Editing a minibinder against an Entamoeba ADP-ribosylglycohydrolase

The target, an ADP-ribosylglycohydrolase from Entamoeba invadens IP1, or possibly one domain of it: MTHFDSRCQASVSIKVYSIWEFLRGECDCQKAIEFARERGRKYIEGNKEFYSDFEKFTNPKSLEQLDLNNSIGYTYKPVGCAMWGVKEAEKLKNNGKSNKEIFESVLMAVTYEAGDADTNKAVVGAVLGAYIGNLDMFPKDWIAFDNKKWLIERINRMLKLMNLEEIKEGEI

The starting 79-residue minibinder: SLRKLFKKALKELKEIFDLDDDDLDYAGIVHFVIEYAKKVAKDDDDDDDDKAAAFGFILAVKLKKAVSSGDSSKIFKFS

Modelled complex:
């Protein structure tokens, strides 16, 4: 197994620990993000040239700060999308928005900024699911009809592997 | 195979994070969810970002319900 670039290690650490914090019930986004960033920061210690990008991209105030159309493969950008996305979800929830409104608003904003959209949206989707924690008002029309069977099959392969109850088509 | 991909992801995380077995299982599942969602996005002739986001979202919700039930250790048992 080859060693990873320290920025890649930091990115994986932030993704994994932030999502785990939300899975275990943390509901304060700032706390979860900083918990994860503390763990990620360890991997870049001693590489001072990496500090500015880490601080800038792993907890951005806006998606524009990530400059997603440039350096598309830069490892911090999906992390930045996810950390921004869950903070935005928290704001929308506090303003009384539904899970449907949150999901759609956050993902449309990420799509609008372009870049490596499929990677960015996969990470954002996972973080939102961990934060929100339920399928209430999930936008059932978001997935085209002909894709639902395919998607359910893929999800159920993973659920079966994890000994979790499979989903039925009517749930989404 | 999906089981082989999962074992590979856990091995990579053990090397990266120096986690014990209990922590590795939680971290491994989260990492695997993200990586598989990305593969789902790229398996189609039409690159459908909404499938990747929906996959990640739905699976994370299911994981949270399992964790909330207080027996997340059985998530890691493969028979």
């Amino acid at each position: 197994m080859t060693h990873f670039d320290s920025r890649c290690q930091a990115s994986v650490s932030i993704k994994v620990y932030s999502i785990w914090e939300f899975l275990r019930g943390e509901c304060d986004c700032q706390k979860a993000i900083e918990f994860a960033r503390e763990r990620g920061r360890k991997y870049i210690e001693g590489n001072k040239e990496f500090y500015s990008d880490f601080e800038k991209f792993t907890n951005p105030k806006s998606l524009e700060q990530l400059d997603l159309n440039n350096s598309i493969g830069y490892t911090y950008k999906p992390v930045g999308c996810a950390m921004w996305g869950v903070k935005e979800a928290e704001k929308l929830k506090n303003n009384g928005k539904s899970n449907k409104e949150i999901f759609e608003s956050v993902l449309m904003a990420v799509t609008y900024e372009a870049g490596d959209a499929d990677t960015n949206k996969a990470v954002v989707g996972a973080v939102l699911g961990a934060y929100i924690g339920n399928l209430d008002m999930f936008p059932k029309d978001w997935i085209a009809f002909d894709n639902k069977k395919w998607l359910i099959e893929r999800i159920n392969r993973m659920l079966k592997l994890m000994n979790l109850e499979e989903i039925k088509e009517g749930e989404i | 195979s999906l089981r082989k991909l999962f074992k590979k992801a856990l091995k990579e995380l053990k090397e990266i994070f120096d986690l014990d077995d209990d922590d590795l299982d939680y971290a491994g599942i989260v990492h695997f969810v993200i990586e598989y969602a990305k593969k789902v996005a790229k398996d189609d002739d039409d690159d459908d970002d909404d499938k990747a986001a929906a996959f990640g979202f739905i699976l994370a919700v299911k994981l949270k319900k399992a964790v909330s039930s207080g027996d997340s250790s059985k998530i890691f048992k493969f028979s």

The site was largely helical and hydrophobic. The binder's third helix lay along target A122, G125, A126 and G129, whose small size allowed a close approach. The binder's first loop and second helix covered target V12, V16, Y17 and W20, while another face met target W150, M158, L161 and M162.

All structures and outcomes here were computed, and none was checked by experiment. Each variant was compared with the parent, the best design up to that point. Edits always refer to the binder.

I16S scored about level with the parent. In the first helix, isoleucine had rested against target F4 and Q9, with a backbone hydrogen bond to Y43. The small, polar serine only grazed this patch, suggesting that the patch contributed little. The starting design remained the parent.

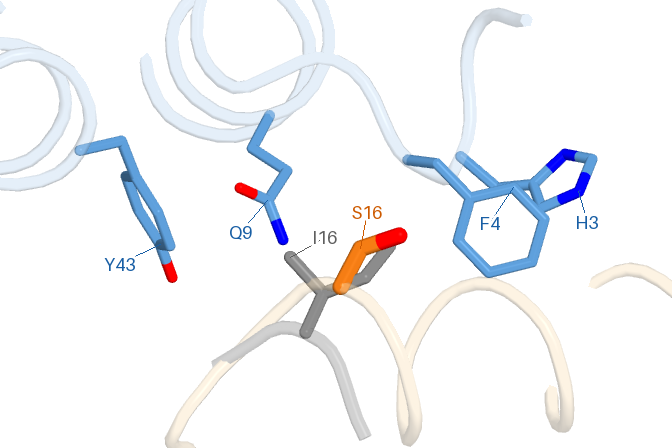
I16S near target H3, F4, Q9 and Y43, with the old side chain gray, the new one orange and target residues blue. Here and below, any dashes link polar atoms that lie close in one sampled model; the text goes by what most predictions agree on, which may be fewer bonds.

D49E + F78I left predicted binding essentially unchanged. Glutamate kept aspartate's charge and its contacts with target A117, D118 and K121. Near the binder's C terminus, isoleucine met target L161 as phenylalanine had. Both edits preserved the local chemistry, and neither was kept.

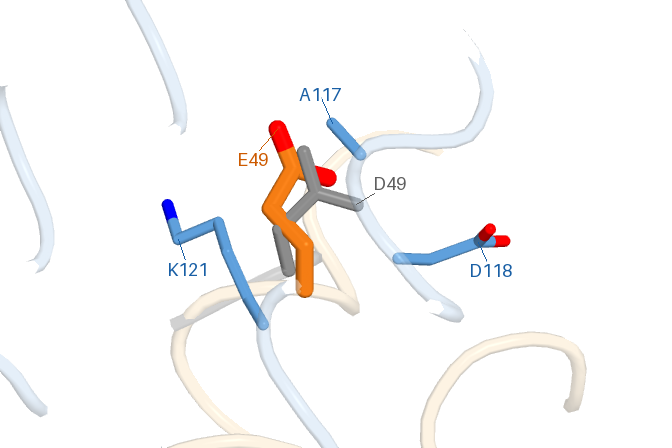
D49E beside target A117, D118 and K121.

Y36F + L63I also made no appreciable difference. Without its hydroxyl, residue 36 in the second helix still touched target M158 but no longer R154. In the third helix, isoleucine took over leucine's contacts with target L23 and M162, a like-for-like exchange on a nonpolar surface. The parent stayed.

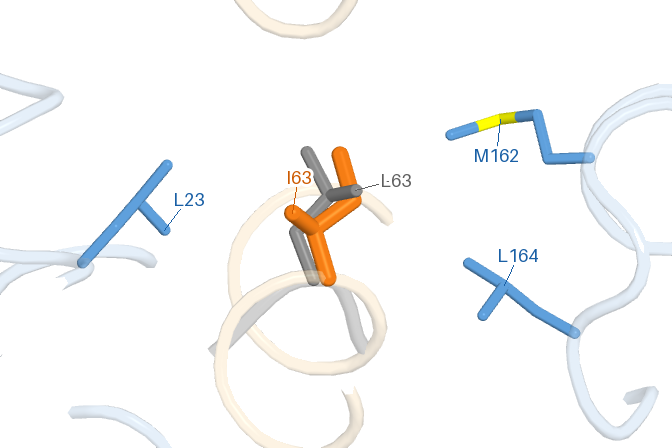
L63I with target L23, M162 and L164.

F17L was predicted to improve binding. Phenylalanine in the first loop had lain against target V12, S13 and Y43. Leucine held those contacts and added Q9, while neighboring binder I16 reached target V12. A smaller, more flexible hydrophobe may have let the loop settle more snugly than a flat ring did. This variant became the parent.

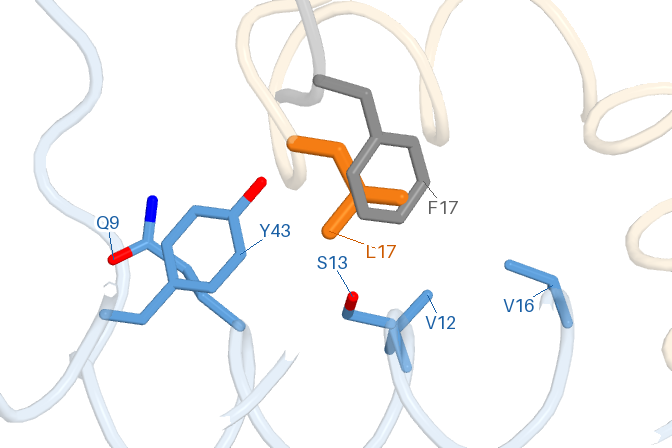
F17L among target Q9, V12, S13, V16 and Y43.

With E15N, the modelled interface was about as good as before. Asparagine touched target F4 from the first helix, just as glutamate had. The negative charge had no target partner and was apparently dispensable. The edit was not carried forward.

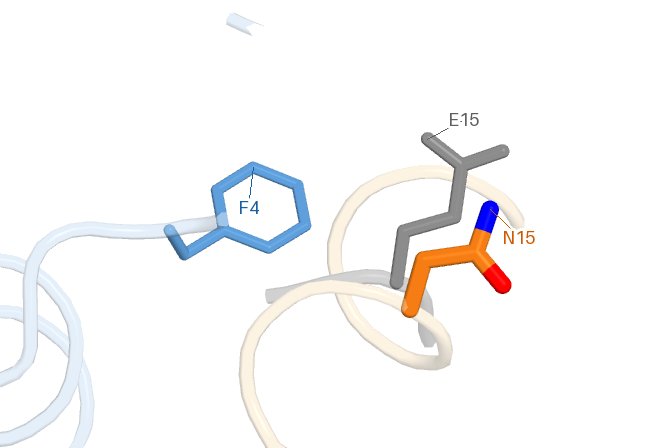
E15N next to target F4.

F78Y scored roughly the same as the parent. Phenylalanine had covered target L161 and M162, whereas the more polar tyrosine made no lasting contact. Binder F76 moved onto those same residues, which may have compensated. The parent kept F78.

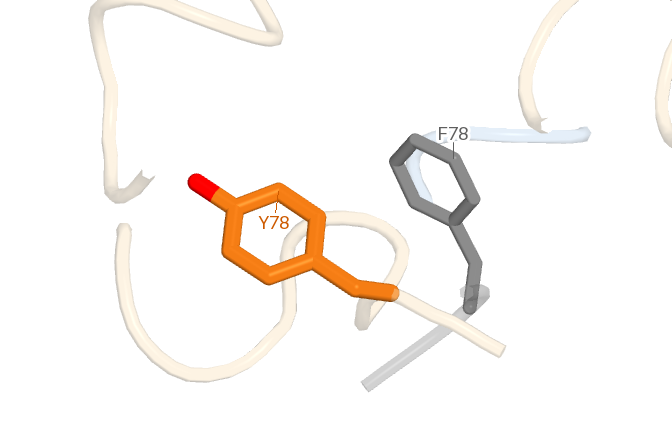
F78Y, with the old binder overlaid on the new pose and no target residue near enough to draw.

E15M + A37Y was predicted to bind worse. Methionine lost the contact with target F4. In the second helix, alanine had just brushed target A122, and the much larger tyrosine lay against W150 instead. Binder L13 and L24 gained contacts, but V30 lost target V16, I34 lost K15 and I16 lost V12. The ring may have displaced the helix, although neither edit was tested alone. Both were discarded.

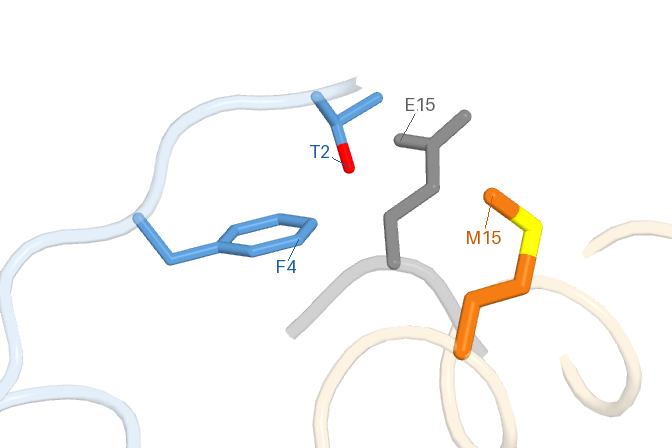
E15M near target T2 and F4.

G56I + F57Y produced no clear change in predicted binding. In the middle of the third helix, isoleucine pressed against target A122, G125 and A126, where glycine had made little contact. Tyrosine occupied most of phenylalanine's hydrophobic pocket and hydrogen-bonded to the backbone of target N134, but the backbone bond to G125 disappeared. Gains and losses may have cancelled, and the parent was retained.

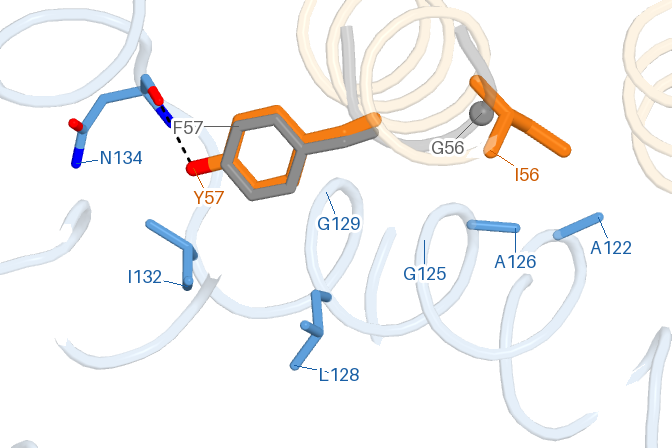
G56I + F57Y with target A122, G125, A126, L128, G129, I132 and N134.

The modelled interface deteriorated with K62F, which was dropped. Lysine in the third helix had lain against target L159 and I167. Phenylalanine kept both and added L135, while binder F55 lost target M158 and I75 lost L164. A purely nonpolar ring may have been ill suited to a spot bordered by acidic target residues, including E171.

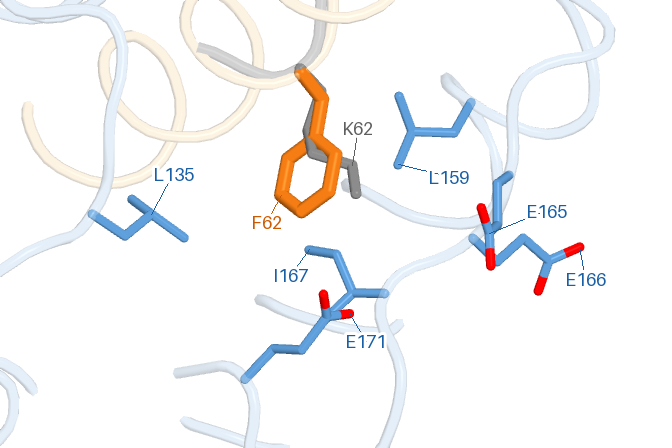
K62F with target L135, L159, E165, E166, I167 and E171.

K62Y, at the same position, scored on a par with the parent. Tyrosine also met target L159 and I167, and its hydroxyl formed a hydrogen bond with E171. A ring was therefore tolerated, and the position seemed to prefer a nonpolar body with a polar tip, which lysine and tyrosine share. Lysine stayed.

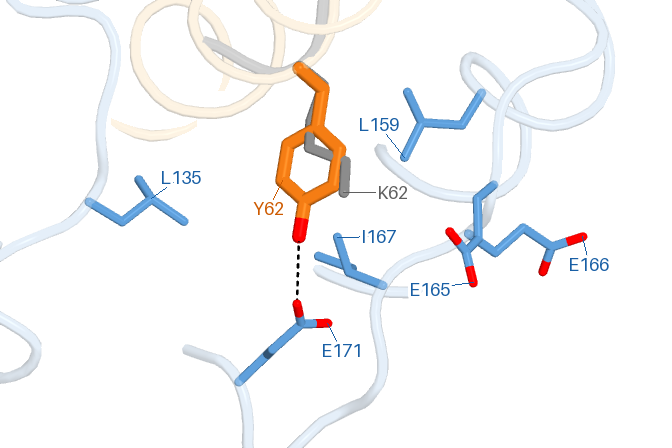
K62Y with target L135, L159, E165, E166, I167 and E171.

Y36F + G56N was predicted to impair binding and was set aside. Residue 36 lost its contact with target M158. Asparagine touched target A126 and hydrogen-bonded to the backbone of A122, while binder F57 lost its backbone bond to G125. Y36F and G56I had each been tolerated in other pairs, so burying a polar amide between close helices was a plausible cause, though it was not isolated.

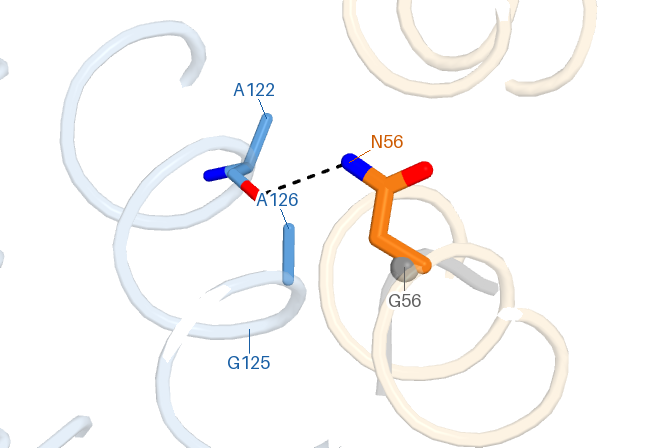
G56N facing target A122, G125 and A126.

Y26R + A27L scored above the parent. In the second helix, arginine replaced tyrosine against target W20, where its long, charged side chain could suit the indole ring. Alanine had reached only target V16, whereas leucine spanned V16, Y17 and W20. Binder V67 also gained target R24. Fuller coverage of this hydrophobic patch was a likely explanation, but the credit belonged to the pair. Both edits entered the new parent.

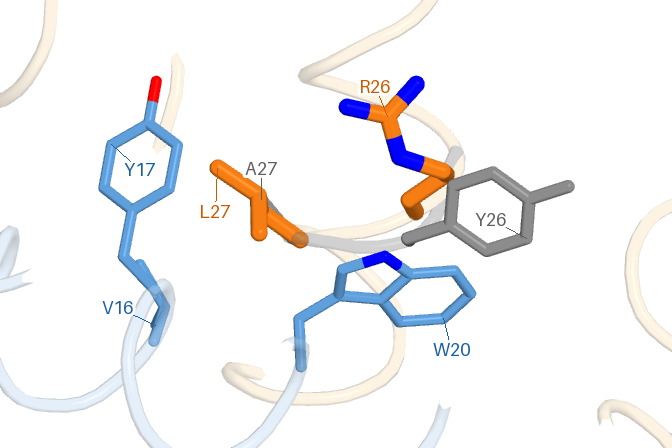
Y26R + A27L against target V16, Y17 and W20.

V40A neither improved nor impaired predicted binding. Valine in the second helix had lain against target W150 and R154, and alanine scarcely reached W150. Binder F55 picked up W150 and Y36 hydrogen-bonded to the backbone of R154, perhaps making up the loss. The parent kept valine.

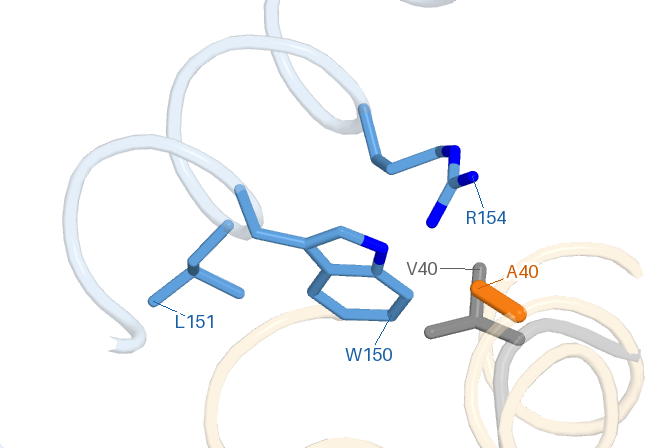
V40A near target W150, L151 and R154.

E15N + F57Y was predicted to bind about as well as the parent. Asparagine made somewhat fuller contact with target F4. This time tyrosine preserved all of phenylalanine's contacts, including the backbone bond to target G125, and again bonded to the backbone of N134. The cost of taking a hydroxyl out of water may have offset that extra bond. Neither edit was adopted.

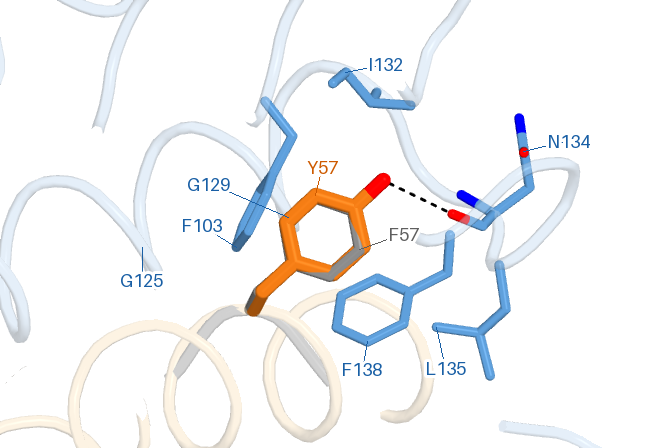
F57Y among target F103, G125, G129, I132, N134, L135 and F138.

I16A + A54I left the modelled interface at about the same level. Alanine gave up isoleucine's side-chain contacts with target Q9 and V12 but kept the backbone hydrogen bond to Q9. In the third helix, the larger residue 54 exchanged target I143 for F138 and L151, apparently trading one hydrophobic contact surface for another. The parent was unchanged.

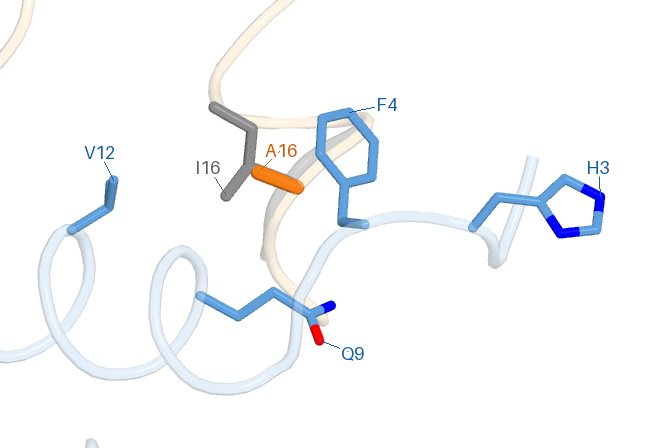
I16A near target H3, F4, Q9 and V12.

The best design overall carried F17L + Y26R + A27L. It was predicted to bind far better than the start, with a confidently modelled interface.

Its sequence: SLRKLFKKALKELKEILDLDDDDLDRLGIVHFVIEYAKKVAKDDDDDDDDKAAAFGFILAVKLKKAVSSGDSSKIFKFS

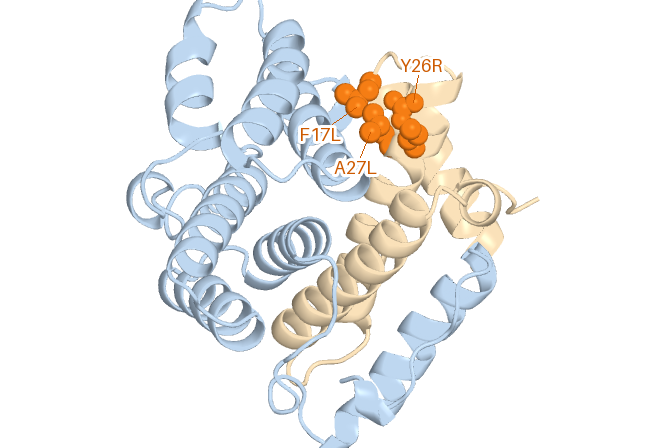
The final complex, with the target pale blue, the binder pale orange and side chains that differ from the start as orange spheres.

The predictions favor a binder anchored by a mostly hydrophobic third helix. An aromatic residue at binder position 57 filled the pocket formed by target F103, L128, I132, L135 and F138. Binder F55, I58 and L59 covered target I155 and its surroundings, while small A52 and A60 faced target A122 and A126. Binder D49 and D50 paired with target K121, and K64 bonded to the target backbone. Most of these positions were never varied alone, so their importance was inferred from contacts.

The predicted gains came on the target surface running from Q9 to W20, with leucine at binder position 17 and the combination of arginine at 26 and leucine at 27. Positions 15, 16, 40 and 78 tolerated some substitutions, and position 62 did best with a polar tip. The predictions argue against phenylalanine at 62 and, less firmly because these edits came in pairs, against a bulky ring at 37 or a polar amide at 56.